The target is a type II toxin-antitoxin system PemK/MazF family toxin.

Target sequence: MDLQRYDVIKAKIKYQGEGSVQTKERPYVIVSNPIGTKHATIITVMPLTSKIKKTNMPVHGCLEANGENGLQLYSMVMGEQIITISKTEVMEKLGTIICKEDRRMIDQTCFNGLFFGTGYRLEEGTTCI

Starting minibinder sequence: SQESLLRVIEAMIAVGDAPLRRRFFREFVAEYGEAGVEAVVRGDDEAAEEFLRALDDFLRRNQ

In silico complex, binder last:
């Protein structure tokens, strides 16, 4: 499967927000260059949701669904939930973000997610202790 | 330009070590402020170059 930055993909990722490990299928946007590092088995992605809340945050951005990106519903990308996954977790490629303004929003959201995005969850040395 | 922002994003992703990125972000904000961060996000070419230079210097000091 050929993957590129701005591809919209469906993946199963372990989810622990409900007291147990769960597998959840959801769409993601690729924000790394999978070809840029030779033999790279990993990609960096931001999740998408159709449950639109808190749209005025710099770590969030919105996308119209269309035939190019392969989304079915108006969606929000969540830069604060940026993660790195194995390419083997990708189930299918839904499409690619083509619109220049959408790509700019993805890039800005990605920067904001990396810089601010885990919020206080990036706790300065205390979270997992 | 947007190309400058992409260079910054690639560099941030390439660090890979989130605690290390967080330490750099604290230093960058302390020196350049929120205005410096906003300039990078806008794709300001000079701000992006300064970000990349600062990141490179930081990584050399912390490796």
């Amino acid at each position: 499967m050929d993957l590129q930055r701005y591809d919209v993909i469906k993946a199963k990722i372990k989810y622990q927000g409900e007291g147990s490990v769960q597998t959840k299928e959801r769409p993601y946007v690729i924000v790394s260059n999978p070809i840029g590092t030779k033999h790279a088995t990993i990609i960096t992605v931001m999740p998408l949701t159709s449950k639109i809340k808190k749209t005025n945050m710099p770590v969030h951005g919105c996308l119209e669904a269309n035939g190019e990106n392969g989304l079915q519903l108006y969606s929000m990308v969540m830069g604060e939930q940026i993660i790195t996954i194995s390419k083997t977790e990708v189930m299918e490629k839904l499409g690619t973000i083509i619109c220049k303004e959408d790509r700019r929003m993805i890039d800005q959201t990605c920067f904001n997610g990396l810089f601010f995005g885990t919020g206080y969850r990036l706790e300065e040395g205390t979270t997992c202790i | 330009s947007q190309e400058s922002l992409l260079r910054v994003i690639e560099a941030m992703i390439a660090v890979g070590d989130a605690p290390l990125r967080r330490r750099f972000f604290r230093e960058f904000v302390a020196e350049y402020g929120e205005a410096g961060v906003e300039a990078v996000v806008r794709g300001d070419d000079e701000a992006a170059e300064e970000f990349l230079r600062a990141l490179d210097d930081f990584l050399r000091r912390n490796q």

All structures and binding effects described here are computational predictions, not measurements.

## Candidate 1: I13E

I13E, in the binder's first helix, has a strongly negative predicted effect. I13 rests against target V31, S32 and T44, and with glutamate there the binder cannot be placed confidently. A likely reason is the cost of burying a charge in a site that accommodates a nonpolar side chain. The starting sequence remains the working design.

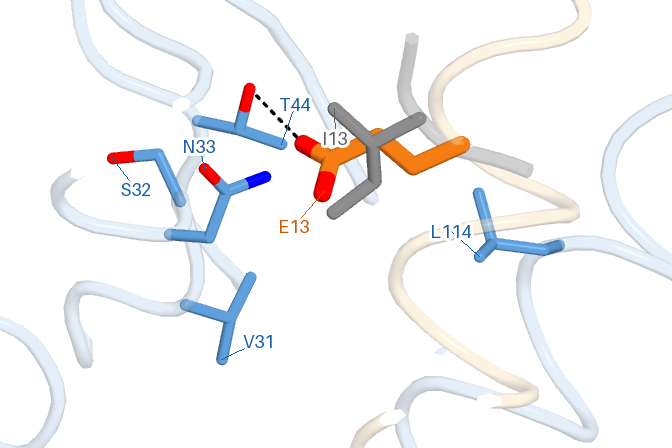
I13E, with the old side chain in gray, the new one in orange, and target V31, S32, N33, T44 and L114 in blue. Throughout, dashed lines are the polar contacts of just the one model drawn; the discussion ignores those that don't recur across predictions.

## Candidate 2: L6E, F25Y, V41M

Combining L6E, F25Y and V41M, in helices 1, 2 and 3, is predicted to be strongly negative. Binder position 6 loses target D107, perhaps through charge repulsion, while position 25 trades target L114 for F116. Binder M41 lacks valine's backbone hydrogen bond to target Q108, and binder L5 parts from Q108 and F111. New hydrogen bonds form elsewhere, and no single substitution can be blamed. None is kept.

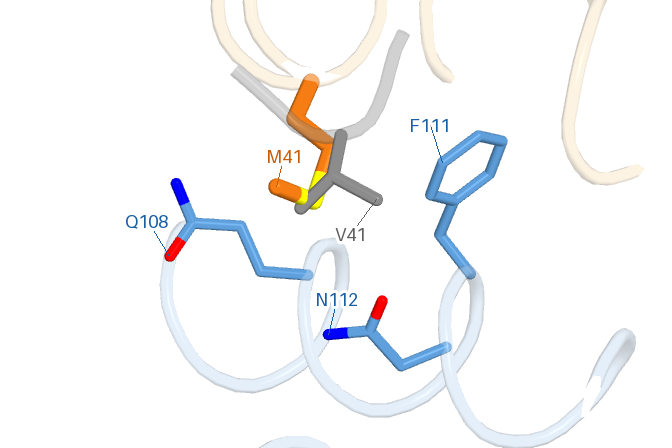
V41M beside target Q108, F111 and N112.

## Candidate 3: R60E

The predicted effect of R60E, in helix 4, is neutral. Neither side chain touches the target consistently, which probably explains why reversing the charge is tolerated. The working design keeps R60.

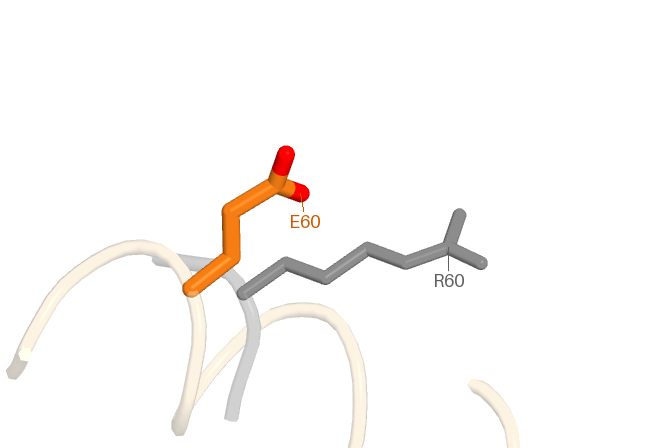
R60E, with no target residue near enough to show.

## Candidate 4: E10Y

For E10Y, in helix 1, the prediction is sharply negative. Binder E10 forms a salt bridge with target R5, whereas the tyrosine candidate has no reliable bound arrangement. Losing the charge pair, fitting in a bulky ring, or both may be responsible. E10 stays.

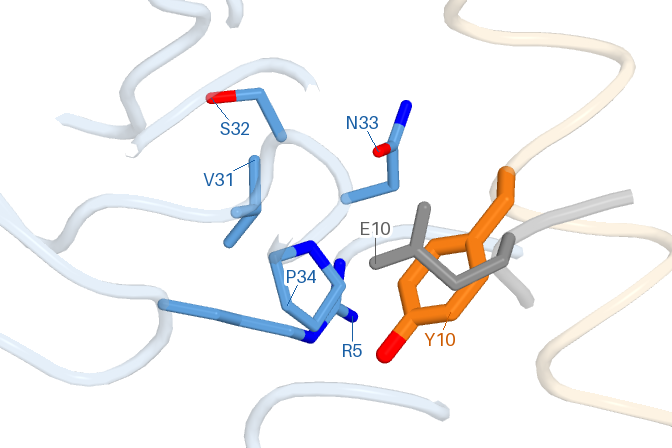
E10Y near target R5, V31, S32, N33 and P34.

## Candidate 5: Q2D, L5H, M12F

Together, the helix 1 substitutions Q2D, L5H and M12F have a large negative predicted effect and are dropped. In the working design, Q2 hydrogen-bonds to target D107, L5 lies against target D107, Q108 and F111, and M12 meets target F111 and L114. The candidate yields no trustworthy complex. An acid near D107, a polar ring near F111 and extra bulk at position 12 are all plausible causes that cannot be separated here.

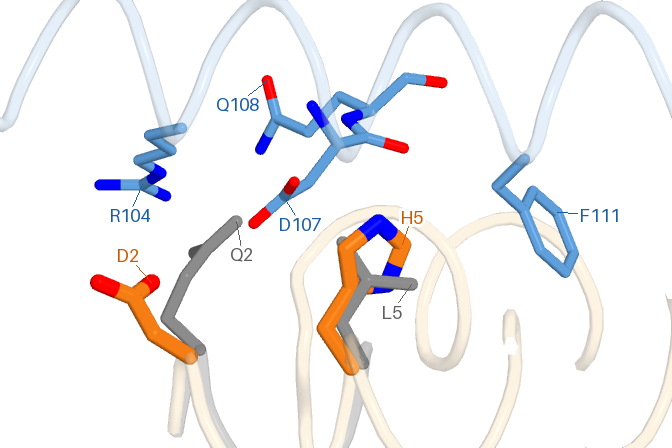
Q2D and L5H overlaid on the earlier design's pose, with target R104, D107, Q108 and F111.

## Candidate 6: M12L

M12L, in helix 1, has a positive predicted effect and joins the working design. Leucine touches the same target residues as methionine, F111 and L114, so the contacts alone do not explain the gain. Its branched, less flexible side chain may fit this hydrophobic patch while giving up less freedom of movement.

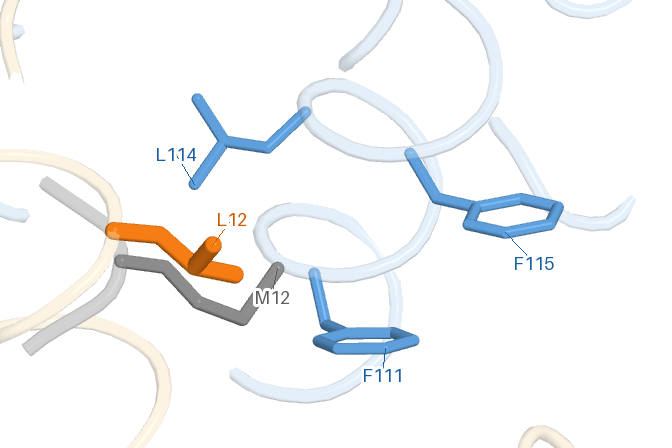
M12L beside target F111, L114 and F115.

## Candidate 7: R21A

With R21A, in helix 2, the predicted effect is strongly negative. Binder R21 only grazes target L114 and T118, yet the alanine candidate's placement is uncertain. Such light contacts do not account for so large a loss, although the arginine might support the binder's fold or charge balance. R21 is retained.

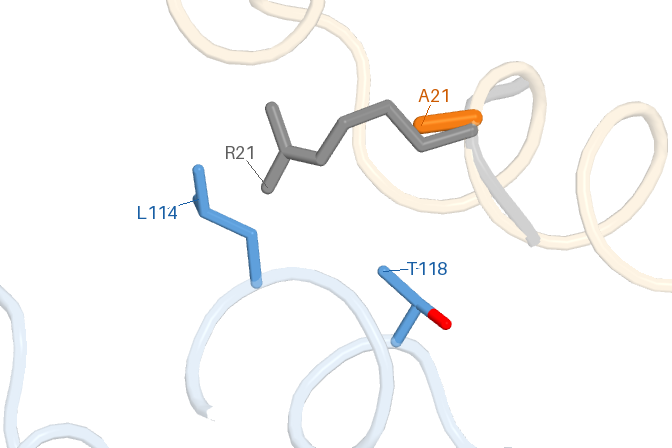
R21A overlaid on the earlier design's pose, with target L114 and T118.

## Candidate 8: E10D

Shortening a helix 1 acid through E10D gives a positive predicted effect. Binder E10 pairs with target R5 and, in the current working design, also touches and hydrogen-bonds to target N33. Aspartate keeps only the salt bridge, so added contact is not the explanation. The shorter side chain may hold its charge more favorably against R5. D10 is carried forward.

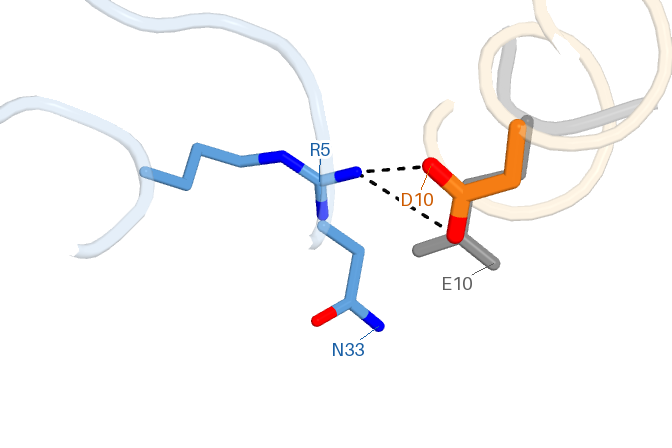
E10D with target R5 and N33.

## Candidate 9: V40L

V40L, in helix 3, comes out negative in the prediction. Either residue contacts target F111, but with leucine, binder F51 loses F111 and binder I13 loses target S32, even as binder D10 gains target N33. The extra carbon may crowd the side chains gathered around F111 and shift the binder. The working design keeps valine.

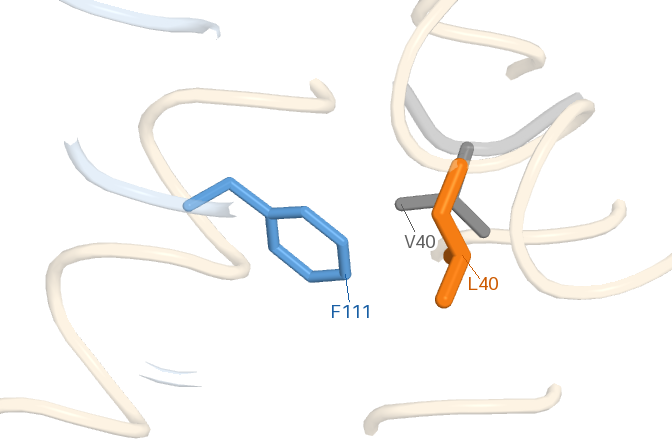
V40L next to target F111.

## Candidate 10: F25Y, R42Q, F51M

The joint predicted effect of F25Y, R42Q and F51M, in helices 2, 3 and 4, is positive, and all three enter the working design. Binder position 25 moves from target F111, L114 and F115 to F115 and F116. Binder Q42 hydrogen-bonds to target R104, which arginine only brushed, and binder M51 reaches target F115 as well as F111.

Elsewhere in the binder, L12 gains target F115 as V29 loses it, and R21 hydrogen-bonds to the backbone of target L114. Better packing around F115 may contribute, but the credit belongs to the set. F25Y also appears in candidate 2, with different partners and the opposite outcome.

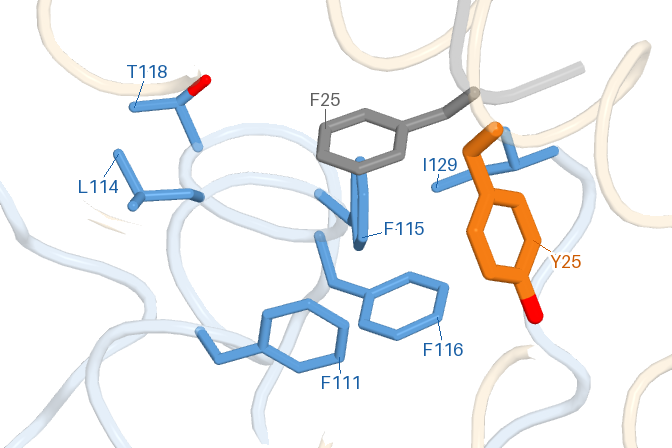
F25Y among target F111, L114, F115, F116, T118 and I129.

## Candidate 11: L6D, I13M, M51F

L6D and I13M in helix 1, with the reversal M51F in helix 4, produce a strongly negative predicted effect. Binder L6 lies against target R5 and D107; aspartate forms a salt bridge with the former but sits close to the latter's like charge. Binder positions 13 and 51 keep their partners, while L5 loses target Q108 and F24 loses target F115. Repulsion from D107 would also fit candidate 2, though neither candidate isolates it. The working design is unchanged.

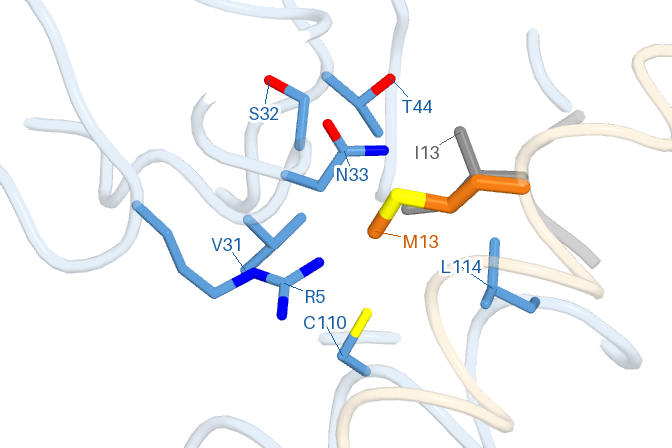
I13M with nearby target residues, including V31, S32, T44 and L114.

## Candidate 12: I13H, R22S, Y25W

The prediction for I13H in helix 1, with R22S and Y25W in helix 2, is heavily negative, and the set is discarded. No dependable complex emerges, so only the old contacts offer clues. Histidine brings polarity to the site at target V31, S32, T44 and L114. Serine removes an arginine that hydrogen-bonds to the backbone of target G117, and tryptophan adds bulk near target F115 and F116. Candidate 1 makes position 13 a suspect without clearing the others.

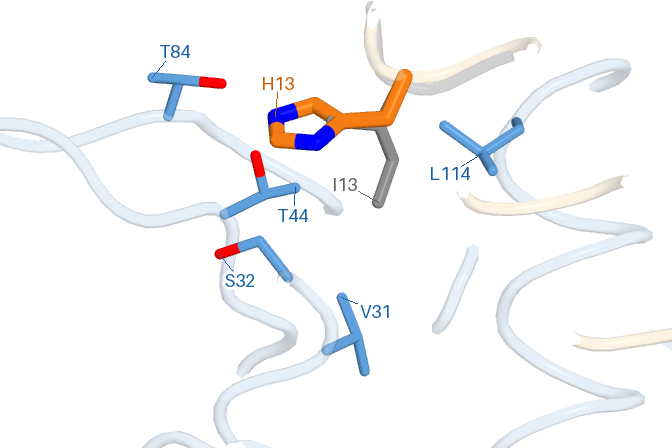
I13H overlaid on the earlier design's pose, with target V31, S32, T44, T84 and L114.

## Candidate 13: R26L

R26L, in helix 2, is predicted to be neutral and is not adopted. Neither arginine nor leucine makes lasting contact with the target, so the added hydrophobic surface apparently finds nothing useful to cover.

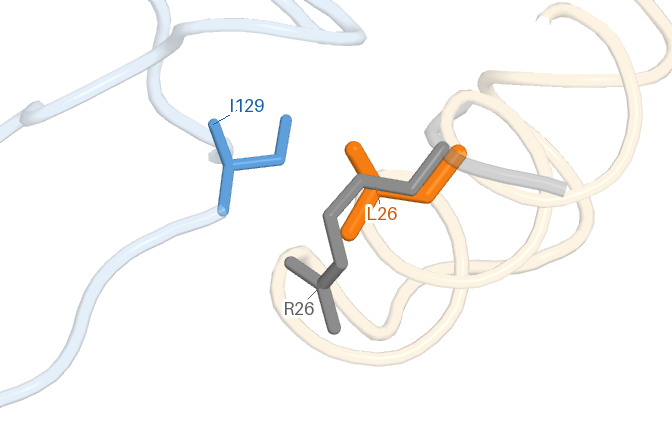
R26L with target I129.

## Candidate 14: Q42D

Placing an acid in helix 3 through Q42D leaves the prediction essentially unchanged. The hydrogen bond from binder Q42 to target R104 disappears, and aspartate only skims target Q108. That bond therefore seems dispensable, as polar contacts often are when water can replace them. Q42 stays.

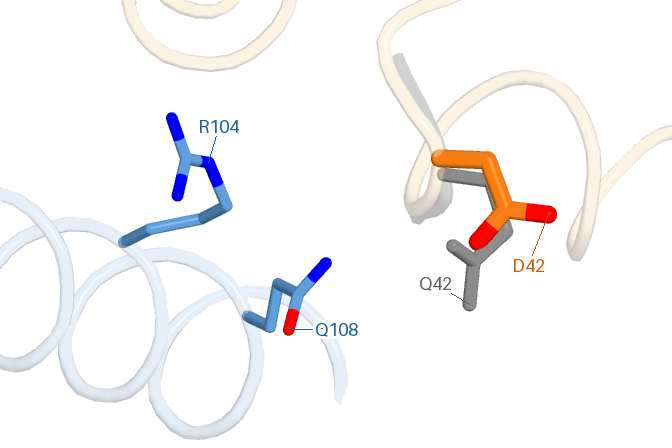
Q42D near target R104 and Q108.

## Candidate 15: Y25L

Y25L, in helix 2, has a neutral predicted effect. Leucine keeps target F115 and exchanges F116 for L114. Binder R22 and R26 gain contacts on the target's G117–T118 loop, while binder L12, I13 and R21 lose some with target L114 or F115. These shifts may cancel, and an aromatic ring appears optional here. The working design retains Y25.

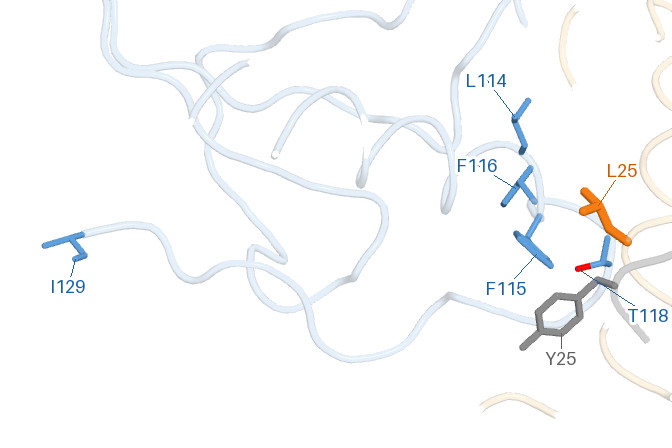
Y25L among target L114, F115, F116, T118 and I129.

## Candidate 16: V41A

Trimming a helix 3 side chain with V41A makes no appreciable predicted difference. Alanine gives up packing against target Q108 but preserves the backbone hydrogen bond to it, along with contact to target F111. A backbone bond needs no particular side chain, which may explain the tolerance. V41 remains.

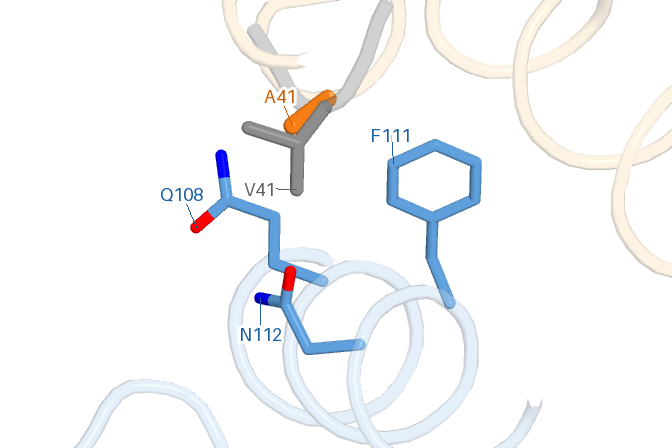
V41A beside target Q108, F111 and N112.

## Candidate 17: L6Q

For L6Q, in helix 1, the predicted effect is neutral. Leucine's packing against target R5 and D107 gives way to hydrogen bonds with target Y6 and D107. The position thus accepts an uncharged polar residue, suggesting that any harm from the earlier acids arises from charge rather than polarity. L6 is kept.

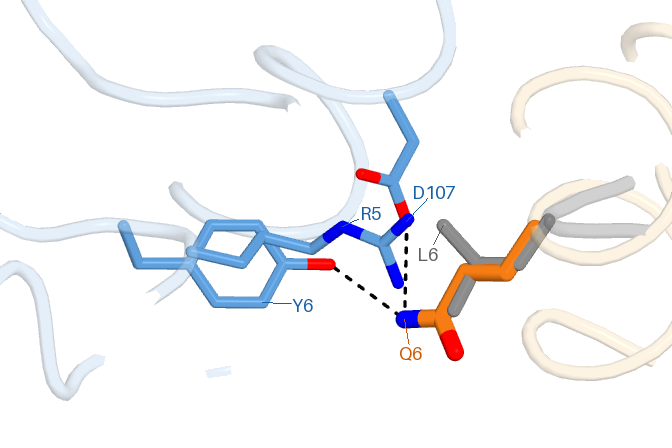
L6Q with target R5, Y6 and D107.

## Candidate 18: Q2E

Q2E, at the start of helix 1, is neutral in the prediction and is not carried forward. Binder Q2 hydrogen-bonds to target Y6 and D107, whereas glutamate makes only glancing contact with target K100. Binder L5 also loses target Q108. This end of the helix may be free enough to turn an acid away from D107 at little cost.

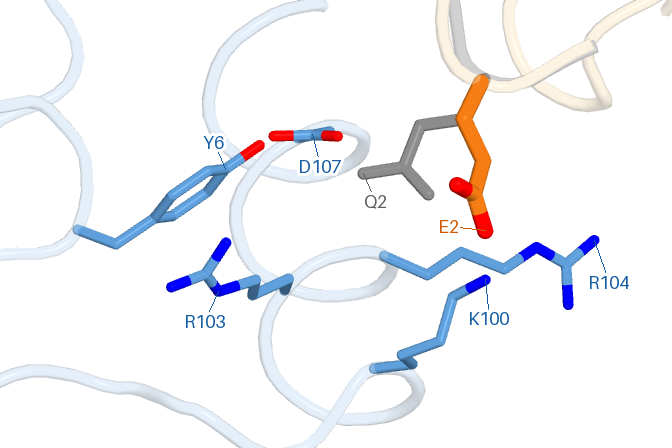
Q2E near target Y6, K100, R103, R104 and D107.

## What the predictions favor

The best design overall is candidate 10, which carries E10D, M12L, F25Y, R42Q and F51M. Relative to the start, their combined predicted effect is strongly positive, and the interface is modelled with confidence.

Final sequence: SQESLLRVIDALIAVGDAPLRRRFYREFVAEYGEAGVEAVVQGDDEAAEEMLRALDDFLRRNQ

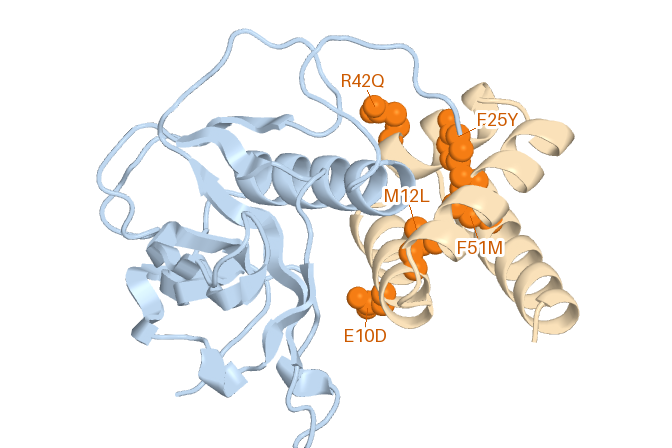
The final complex, with the target in pale blue, the binder in pale orange, and side chains that differ from the start as orange spheres.

The predictions favor a binder that wraps the target's helical F111, L114 and F115 in well-fitted, largely hydrophobic side chains. Binder L5, V8, I9, L12, V37, V40, V41 and M51 surround F111, while L12, F24, Y25 and M51 cover F115. Leucine is preferred to methionine at position 12, and valine to leucine at 40. Y25, Q42 and M51 are supported only as a group.

Beside this core, the favored binder has isoleucine at 13 against target V31, S32 and T44, an acid at 10 (preferably aspartate) facing target R5, and arginine at 21 near target L114. There is more freedom at binder positions 2, 25, 26, 41, 42 and 60, and position 6 takes leucine or glutamine.

The predictions argue against glutamate at 13, tyrosine at 10, alanine at 21 and added bulk at 40. Less directly, because the evidence comes from combined substitutions, they also discourage histidine at 13 and an acid at 6 beside target D107.